The surface covered by the nanobody lay on a bacterial flavodoxin domain-containing protein. It comprised the end of a helix and the strand that follows it, a group of neighbouring loops, and the region near the C-terminus. Much of it was polar, with acidic side chains and exposed backbone groups available for hydrogen bonding. All structures and outcomes described here were computed rather than measured, each effect being inferred by comparing how the predicted interfaces were rated.

The target sequence was: MKGAIFFSGKYGSTEQYANWIGEATGLPVFSINNPNADPSEFDYLILGSSIIYFKLSIRKWAEVNLSKLNGRSKILFSVSGAGPSDKLERWVAKSFPTVLLSQMDHVALAGRLDHSKVNWLIKLSLWIGSLFNPDPLASKEERYGFDHVDKDSIKPIIERIGQLMHDVVPVKN

The starting nanobody was: QVQLQESGGGLVQAGGSLRLSCAVSGITVSIIAMYWYRQAPGKQRELVAIIKVNGSTIYADSAKGRFTISRDNTKNTVYLQMDNLKPEDTAVYYCNAVYKDGDYWGQGTQVTVSS

Predicted starting complex, target first:
Amino acid sequence: MKGAIFFSGKYGSTEQYANWIGEATGLPVFSINNPNADPSEFDYLILGSSIIYFKLSIRKWAEVNLSKLNGRSKILFSVSGAGPSDKLERWVAKSFPTVLLSQMDHVALAGRLDHSKVNWLIKLSLWIGSLFNPDPLASKEERYGFDHVDKDSIKPIIERIGQLMHDVVPVKN
Amino acid sequence: QVQLQESGGGLVQAGGSLRLSCAVSGITVSIIAMYWYRQAPGKQRELVAIIKVNGSTIYADSAKGRFTISRDNTKNTVYLQMDNLKPEDTAVYYCNAVYKDGDYWGQGTQVTVSS
């Protein structure tokens, strides 16, 4: 079976995870902004998304391209500052039409906060939170950013890709 | 070609149980999501249950707690176990798969629940 990786965003932890998965699996890696990349040419898909303002950054692209994604097994990895949580799983479940959700397996990954790329409202929220944090190191991380990116967290994704890569359409006897 | 064939329907009394089977050929059930739908007379077809590639399941509110979707990868077959059946469960039940450009349906199996 033929697979590809599509990710939303550039110069961030989502792209970094997408590239690590591509290196480990040999799958081609595309930005969703690449006009020459057509997800309908593939049998299964790996979708990478950031969480920005409590929304998956890939969501709109997936809805616009629904007919090209439909009928293909999808592994969605999401990248957020904190990583996995029950609240995150509920957001993901609300972010897509049922037709896409039913074909989609979600893996939550932890990302980084790059202060230089963060919206001023988020910066203000983090700065306010740092004022109430008595730990000087934690307060500094809230004001200046952090990096929770973990390459080993992609292992479940790699294992699932291996299963899809080696699964064969039933041979007729 | 992908073919789906339902079986296991019939007449059952309220409170009873029934297991539907969907035999699949032309595609491996472990690589795609599989669906059960139903259509009662005079109503639109409605989703009943989904089994995802990773084995996790999603149920319509009307099915939760009473119906169980499962699959057997060695037999390439999907099941719908229906317990505590009610007269409102009377419908033709269809299994469904979507793979790339194909939307595949079985012929349907009638389930009739008498009071």

Residues were numbered sequentially along each chain, not by an antibody scheme. In the starting model, the binder's CDR1 stretched from target Pro170 to Ser102 and Gln103, CDR2 covered target Leu101 to Asp105, and CDR3 reached the loops bearing target Asp43, Gly71 and Arg72. Each variant was made from, and compared with, the best design so far, called the reference.

Thr28→Leu, in CDR1, left predicted affinity essentially unchanged. The threonine had hydrogen-bonded to the backbone of target Val168 and rested against Pro170. Leucine, which lacks a hydroxyl, kept only the proline contact. The bond may have been worth little, or the larger nonpolar side chain may have offset its loss. The starting design remained the reference.

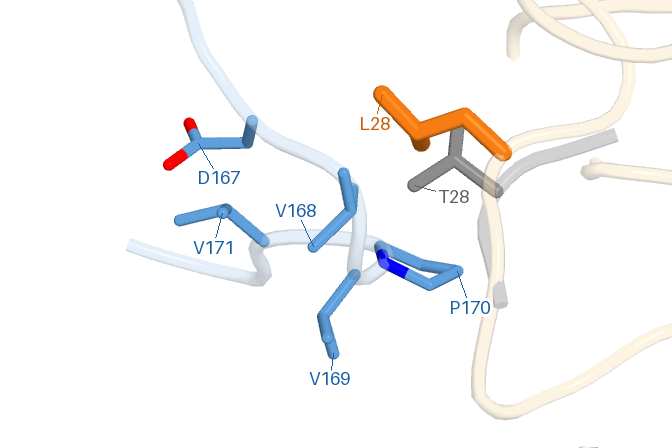
Thr28→Leu beside target Val168 and Pro170, with the old side chain in gray, the new one in orange and target residues in blue. The close-ups each come from a single predicted structure, whose polar contacts are dashed; a bond that most other predictions lack is treated as absent in the text.

With Ile31→Thr + Lys52→Ser + Lys100→Pro, one mutation in each CDR, predicted affinity fell sharply. Binder Ile31 had lain against target Met1 and Asp167, Lys52 had bonded to the backbone of target Leu101 and Met104, and Lys100 had formed a salt bridge with target Asp43. The variant could not be placed reliably on the target, and the loss could not be apportioned among its mutations.

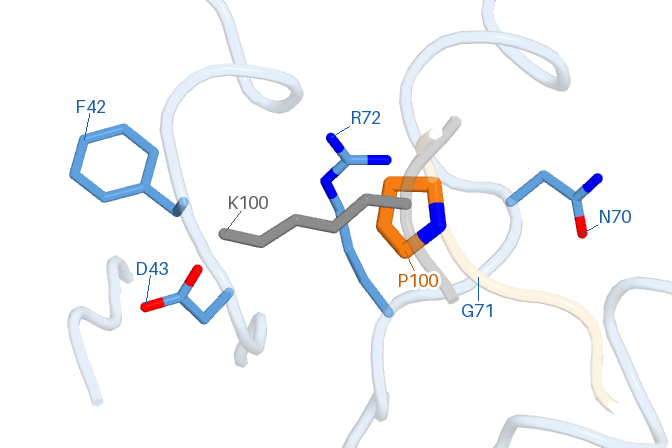
Lys100→Pro near target Asp43, Gly71 and Arg72, with the variant laid onto the reference pose.

Lys100→Asn alone also produced a large fall in predicted affinity. Besides pairing with target Asp43, this CDR3 lysine had lain along Arg72 and shared a main-chain hydrogen bond with Gly71. Asparagine is shorter and neutral, so it could not supply the salt bridge. That was a plausible cause, although no dependable model of the complex emerged to confirm it.

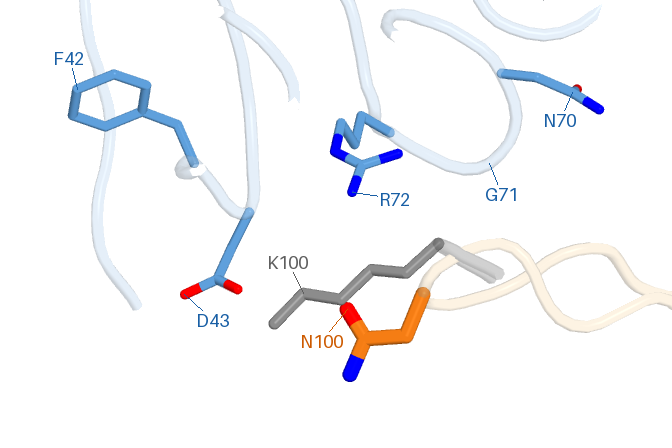
Lys100→Asn superimposed on the reference pose, beside target Asp43, Gly71 and Arg72.

Predicted affinity rose with Asn54→Ser in CDR2. The asparagine had already touched and hydrogen-bonded to Asp105 on the target strand. Serine preserved both interactions and added a hydrogen bond from its backbone, while binder Lys52 also came into contact with Asp105. The smaller side chain probably let the loop settle closer around the aspartate. This variant became the reference.

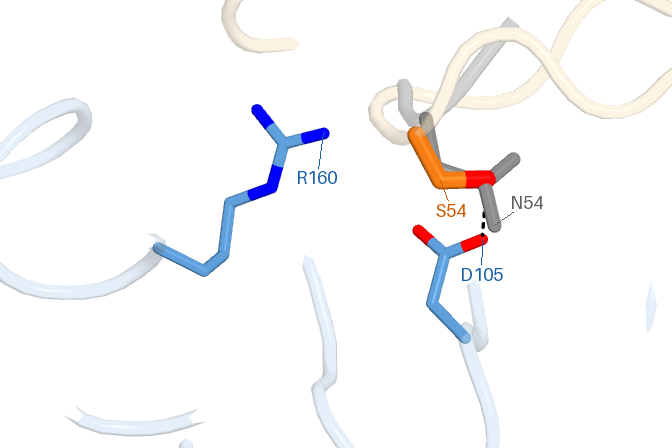
Asn54→Ser with target Asp105 and Arg160.

When Lys100→Pro was introduced by itself, predicted affinity dropped steeply. No reliable pose replaced the one in which the lysine had engaged target Asp43, Gly71 and Arg72. Proline has no charge, lacks a backbone amide hydrogen and restricts the shape of a loop. Since asparagine had fared similarly, loss of the long, positive side chain was the simplest shared explanation.

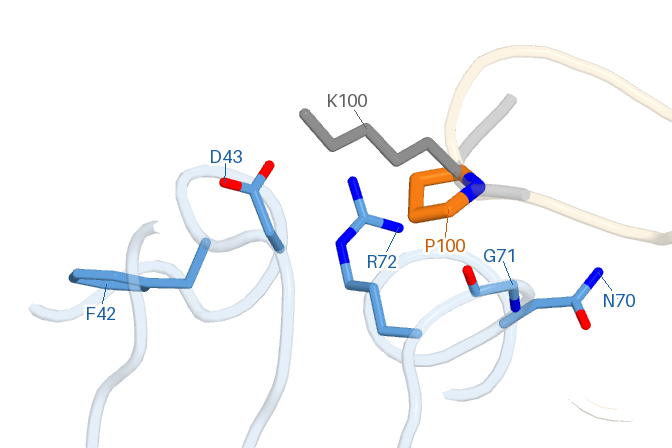
Lys100→Pro overlaid on the reference pose, among target Asp43, Asn70, Gly71 and Arg72.

The combination Tyr35→Trp + Lys52→Arg + Ser54→Gly lowered predicted affinity greatly. All three positions had faced the target's helix-to-strand junction, with Tyr35 bonded to target Ser102, Lys52 to the backbone of Leu101 and Met104, and Ser54 to Asp105. Bulkier side chains and a flexible glycine may have disturbed this close fit, but the variant's placement was uncertain and no single mutation could be blamed.

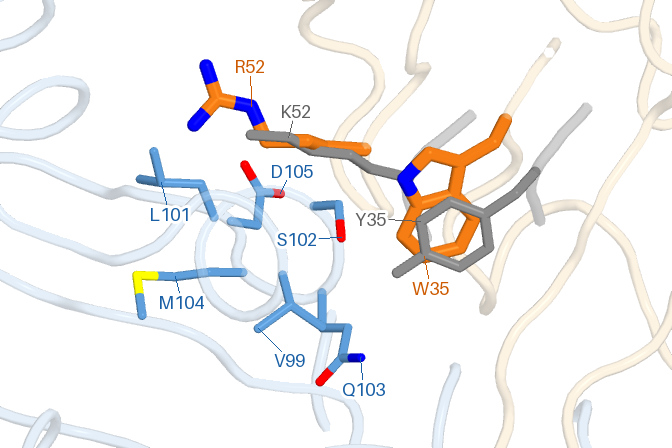
Lys52→Arg and Tyr35→Trp beside target Leu101 to Asp105.

A large fall in predicted affinity likewise followed Val53→Asn + Tyr99→Phe + Lys100→Ser. In the reference, Val53 of CDR2 had leaned on target Arg160, whereas Tyr99 of CDR3 had only grazed target Asp43 and Gly71. The variant gave no trustworthy pose. Given the earlier substitutions of Lys100, its removal could have been sufficient, which left the effects of the other two mutations unknown.

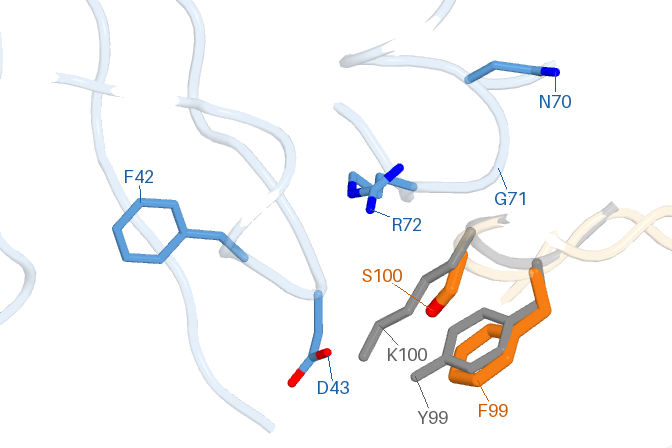
Lys100→Ser and Tyr99→Phe laid onto the reference pose, near target Asp43, Gly71 and Arg72.

For Ile27→Gln, in CDR1, predicted affinity fell markedly. The isoleucine had made only marginal contact with target Val169 and Pro170, and glutamine made no consistent contact at all. Further away, binder Lys52 lost its contact with target Asp105, and Ser54 lost its backbone bond to the same residue. The local change hardly explained so large an effect. Isoleucine may instead have supported the shape of CDR1, and through it the seating of the whole nanobody.

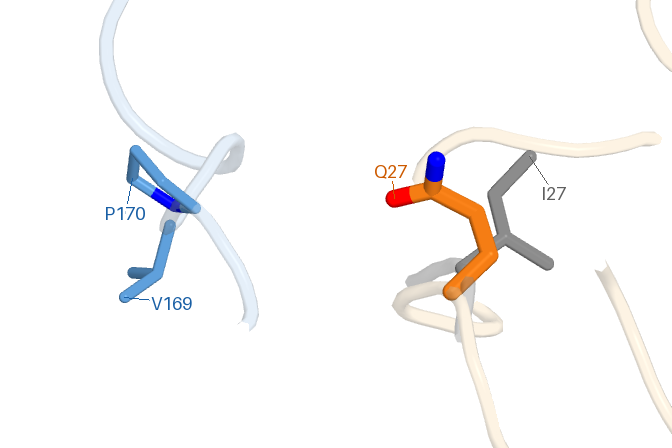
Ile27→Gln with target Val169 and Pro170.

The adjacent mutation Gly26→Asp made no appreciable difference to predicted affinity. Glycine had brushed target Val169 and Pro170, and aspartate brushed Pro170 and Lys172 without forming a salt bridge. The position appeared to lie at the rim of the interface, where an added charge could remain in water. The mutation was not retained.

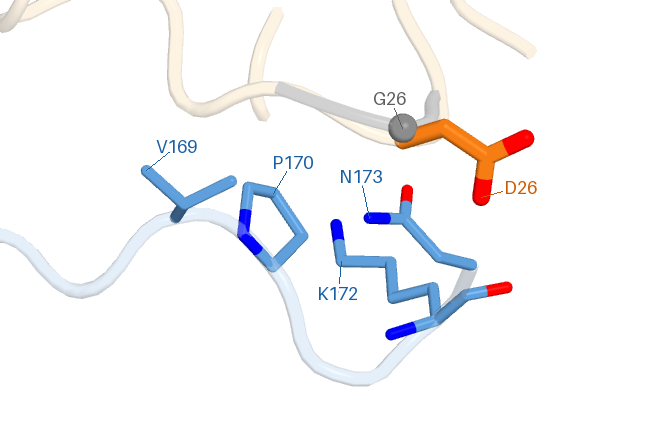
Gly26→Asp near target Val169, Pro170 and Lys172.

Lys52→Ser, now made alone, caused predicted affinity to fall heavily. The lysine had extended past target Ser102 and Asp105 to bond with the backbone of Leu101 and Met104. An ammonium group suits the free carbonyls typical of a helix end, and serine was presumably too short to reach them. The prediction did not settle on a reliable complex.

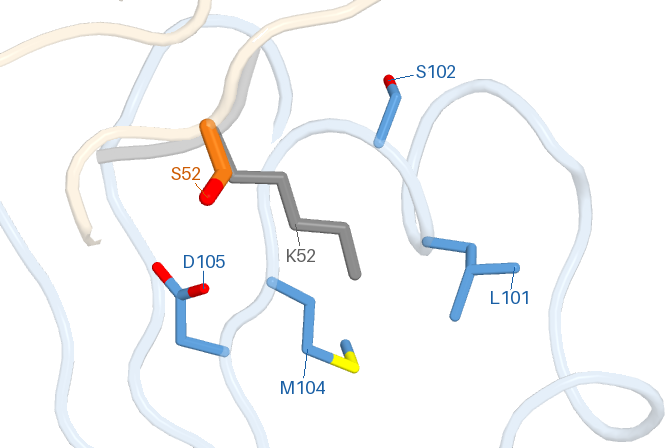
Lys52→Ser placed on the reference pose, with target Leu101, Ser102, Met104 and Asp105.

With Lys52→Arg, predicted affinity again fell far below that of the reference. Yet arginine kept the positive charge, the bonds to the backbone of target Leu101 and Met104, and the contacts with Ser102 and Asp105. The contacts therefore did not explain the result. Together with the serine variant, it suggested a site suited to both the reach and the compact tip of lysine.

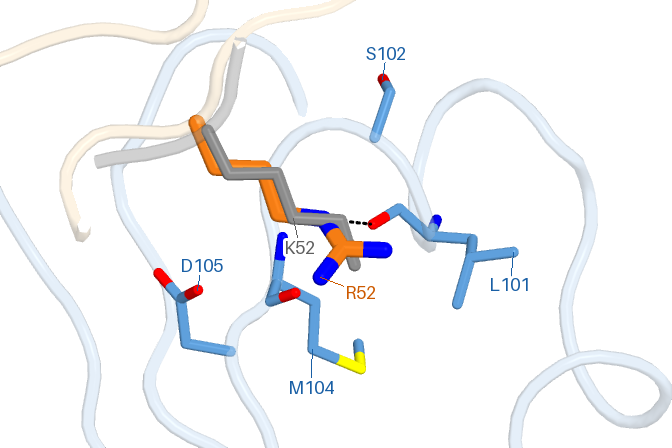
Lys52→Arg with target Leu101, Ser102, Met104 and Asp105.

Ile31→Asn + Ile32→Arg + Ile50→Tyr raised predicted affinity. Binder Ile31 had offered only nonpolar contact to target Met1, Leu164 and Asp167. Asparagine stayed against Leu164 and Asp167, hydrogen-bonded to Gln163 and Asp167, and bonded through its backbone to Ser73. Binder Arg32 lightly touched target Met1, Ser73 and Asp167, where isoleucine had made no stable contact, and Tyr50 in CDR2 rested on target Ser102 as its predecessor had.

New hydrogen bonds also appeared from binder Thr28 to target Asp167, and from the backbones of binder Ser30 and Val53 to target Gln163 and Asp105, respectively. Binder Ala33 lost its packing against target Gln103. A better polar match between CDR1 and the target's C-terminal region was a likely source of the gain, although no mutation was isolated. All three were carried into the new reference.

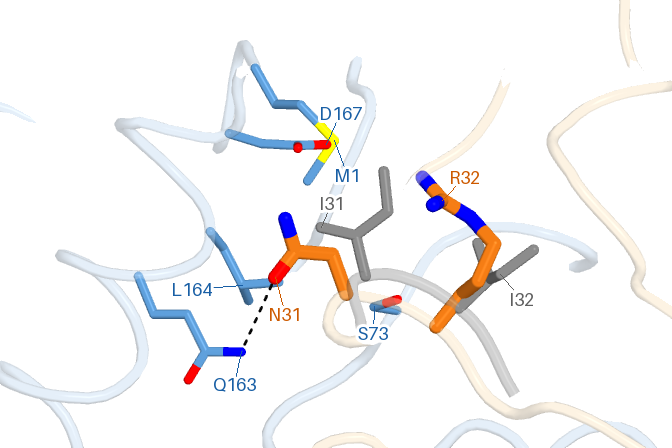
Ile31→Asn and Ile32→Arg with target Met1, Ser73, Gln163, Leu164 and Asp167.

On this background, predicted affinity fell with Tyr35→Asn. The tyrosine, at the end of CDR1, had both touched and hydrogen-bonded to target Ser102, whereas asparagine had no persistent contact with the target. A polar group was apparently not enough without the ring that carried it across the gap.

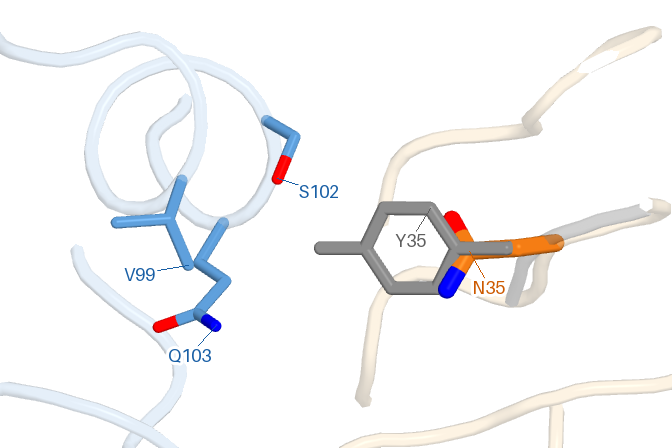
Tyr35→Asn with target Val99, Ser102 and Gln103.

Predicted affinity held about level after Gly26→Gln. A faint contact with target Val169 gave way to an equally faint one with Pro170, and binder Arg32 gained a salt bridge to target Asp167 without evident benefit. As with aspartate, position 26 tolerated a side chain but gained nothing from it, and the reference kept its glycine.

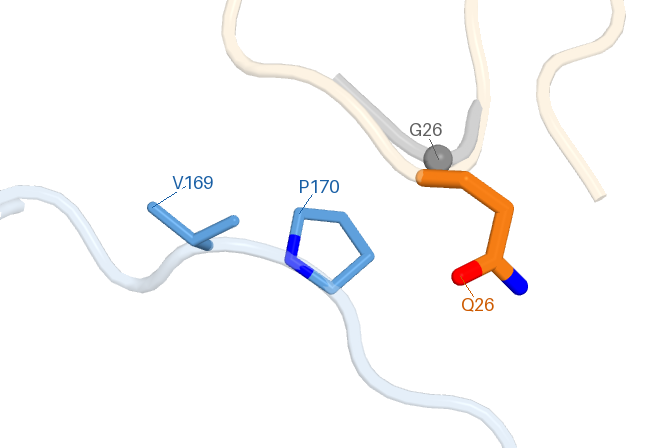
Gly26→Gln with target Val169 and Pro170.

Tyr99→Leu, in CDR3, brought a rise in predicted affinity. Tyrosine had skimmed target Asp43 and Gly71, and leucine skimmed Gly71 and Pro170. Binder Val98 ceased to press on target Gly71, and Lys100 lost its packing against Asp43 while keeping the salt bridge. These changes did not account for the gain, though a smaller residue may have suited the conformation of the loop. The variant was adopted as the reference.

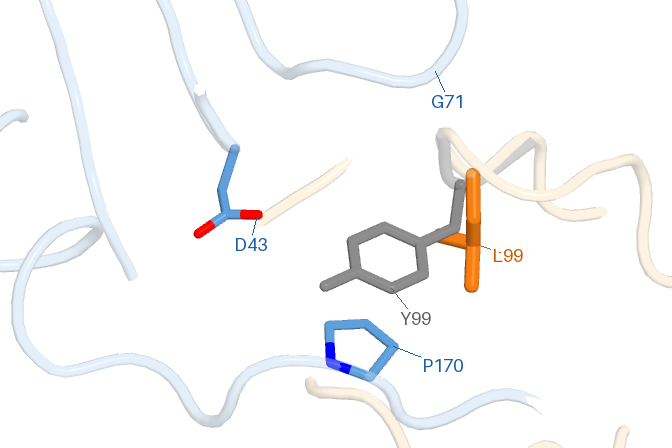
Tyr99→Leu with target Asp43, Gly71 and Pro170.

Under Ala33→Asn, in CDR1, predicted affinity dropped sharply. The alanine had sat just within reach of target Ser102 and Gln103, and the variant could not be positioned with confidence. The methyl group may have occupied a space too narrow for a larger, polar side chain, so light contact did not necessarily imply spare room.

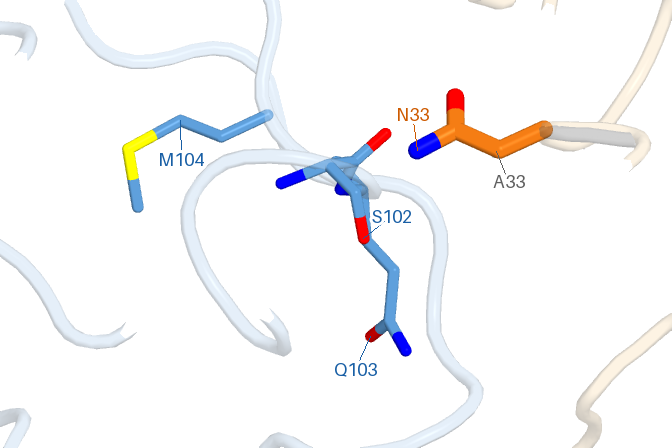
Ala33→Asn laid onto the reference pose, beside target Ser102, Gln103 and Met104.

Asn31→Leu + Ser54→Asn + Lys100→Gln led to a steep fall in predicted affinity, and the nanobody shifted on the target. Leu31 lay against target Thr98, without the bonds asparagine had made to Ser73, Gln163 and Asp167. Gln100 had left the Asp43 site for target Lys94 to Pro97. Asn54 kept a hydrogen bond to target Asp105, but the backbone bonds from binder residues 30, 53 and 54 disappeared. Removing polar anchors from CDR1 and CDR3 together probably released the pose, though their shares could not be separated.

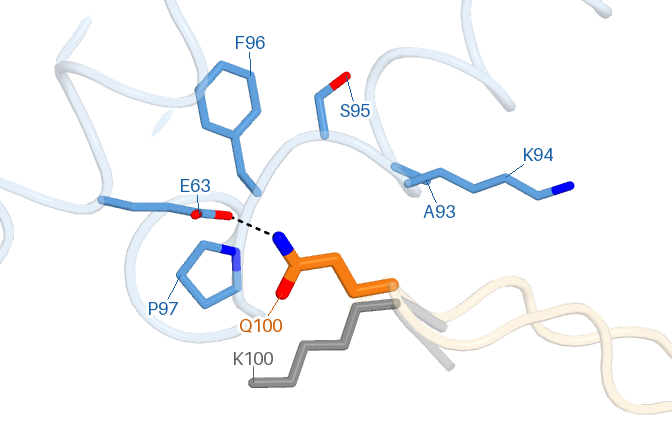
Lys100→Gln near target Lys94 to Pro97, with the earlier binder laid onto the new pose.

Predicted affinity also fell greatly with Val53→Asp in CDR2. Valine had rested against target Arg160 while its backbone bonded to Asp105. Aspartate gained a salt bridge with Arg160 and a hydrogen bond to Ser73, but it brought a negative charge close to Asp105. The backbone bond was lost, as was that from binder Ser30 to target Gln163. Repulsion and the lost bonds appeared to outweigh the new ion pair.

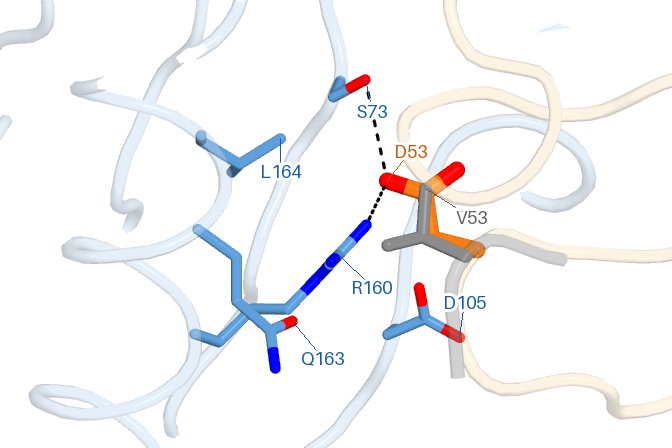
Val53→Asp with target Ser73, Asp105, Arg160 and Gln163.

The best design overall thus carried Ile31→Asn + Ile32→Arg + Ile50→Tyr + Asn54→Ser + Tyr99→Leu. Its predicted affinity was far above that of the starting nanobody, and its interface was modelled with confidence.

Its sequence was: QVQLQESGGGLVQAGGSLRLSCAVSGITVSNRAMYWYRQAPGKQRELVAYIKVSGSTIYADSAKGRFTISRDNTKNTVYLQMDNLKPEDTAVYYCNAVLKDGDYWGQGTQVTVSS

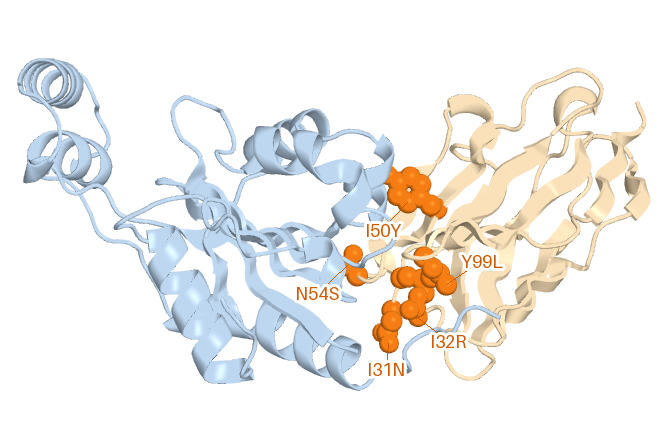
The whole final complex, with the target in pale blue, the binder in pale orange and the side chains that differ from the start as orange spheres.

Taken together, the predictions favored a binder with closely fitted polar contacts in all three CDRs. CDR3 needed the long, positive Lys100 opposite target Asp43. CDR2 needed Lys52 at the backbone of target Leu101 and Met104, and did best with an uncharged Val53 and a small, hydrogen-bonding Ser54 beside target Asp105. In CDR1, Tyr35 supplied the reach to target Ser102, while a polar Asn31, favored as part of a set with Arg32 and Tyr50, engaged target Gln163 and Asp167. Positions with little direct contact also mattered, the preferred residues being a hydrophobic Ile27, a small Ala33 and leucine over tyrosine at position 99.

Binder positions 26 and 28 accepted the substitutions tried without predicted benefit. The changes to avoid were replacing either lysine (even with arginine at position 52), shortening Tyr35, enlarging Ala33, making position 27 polar, and placing a negative charge next to target Asp105.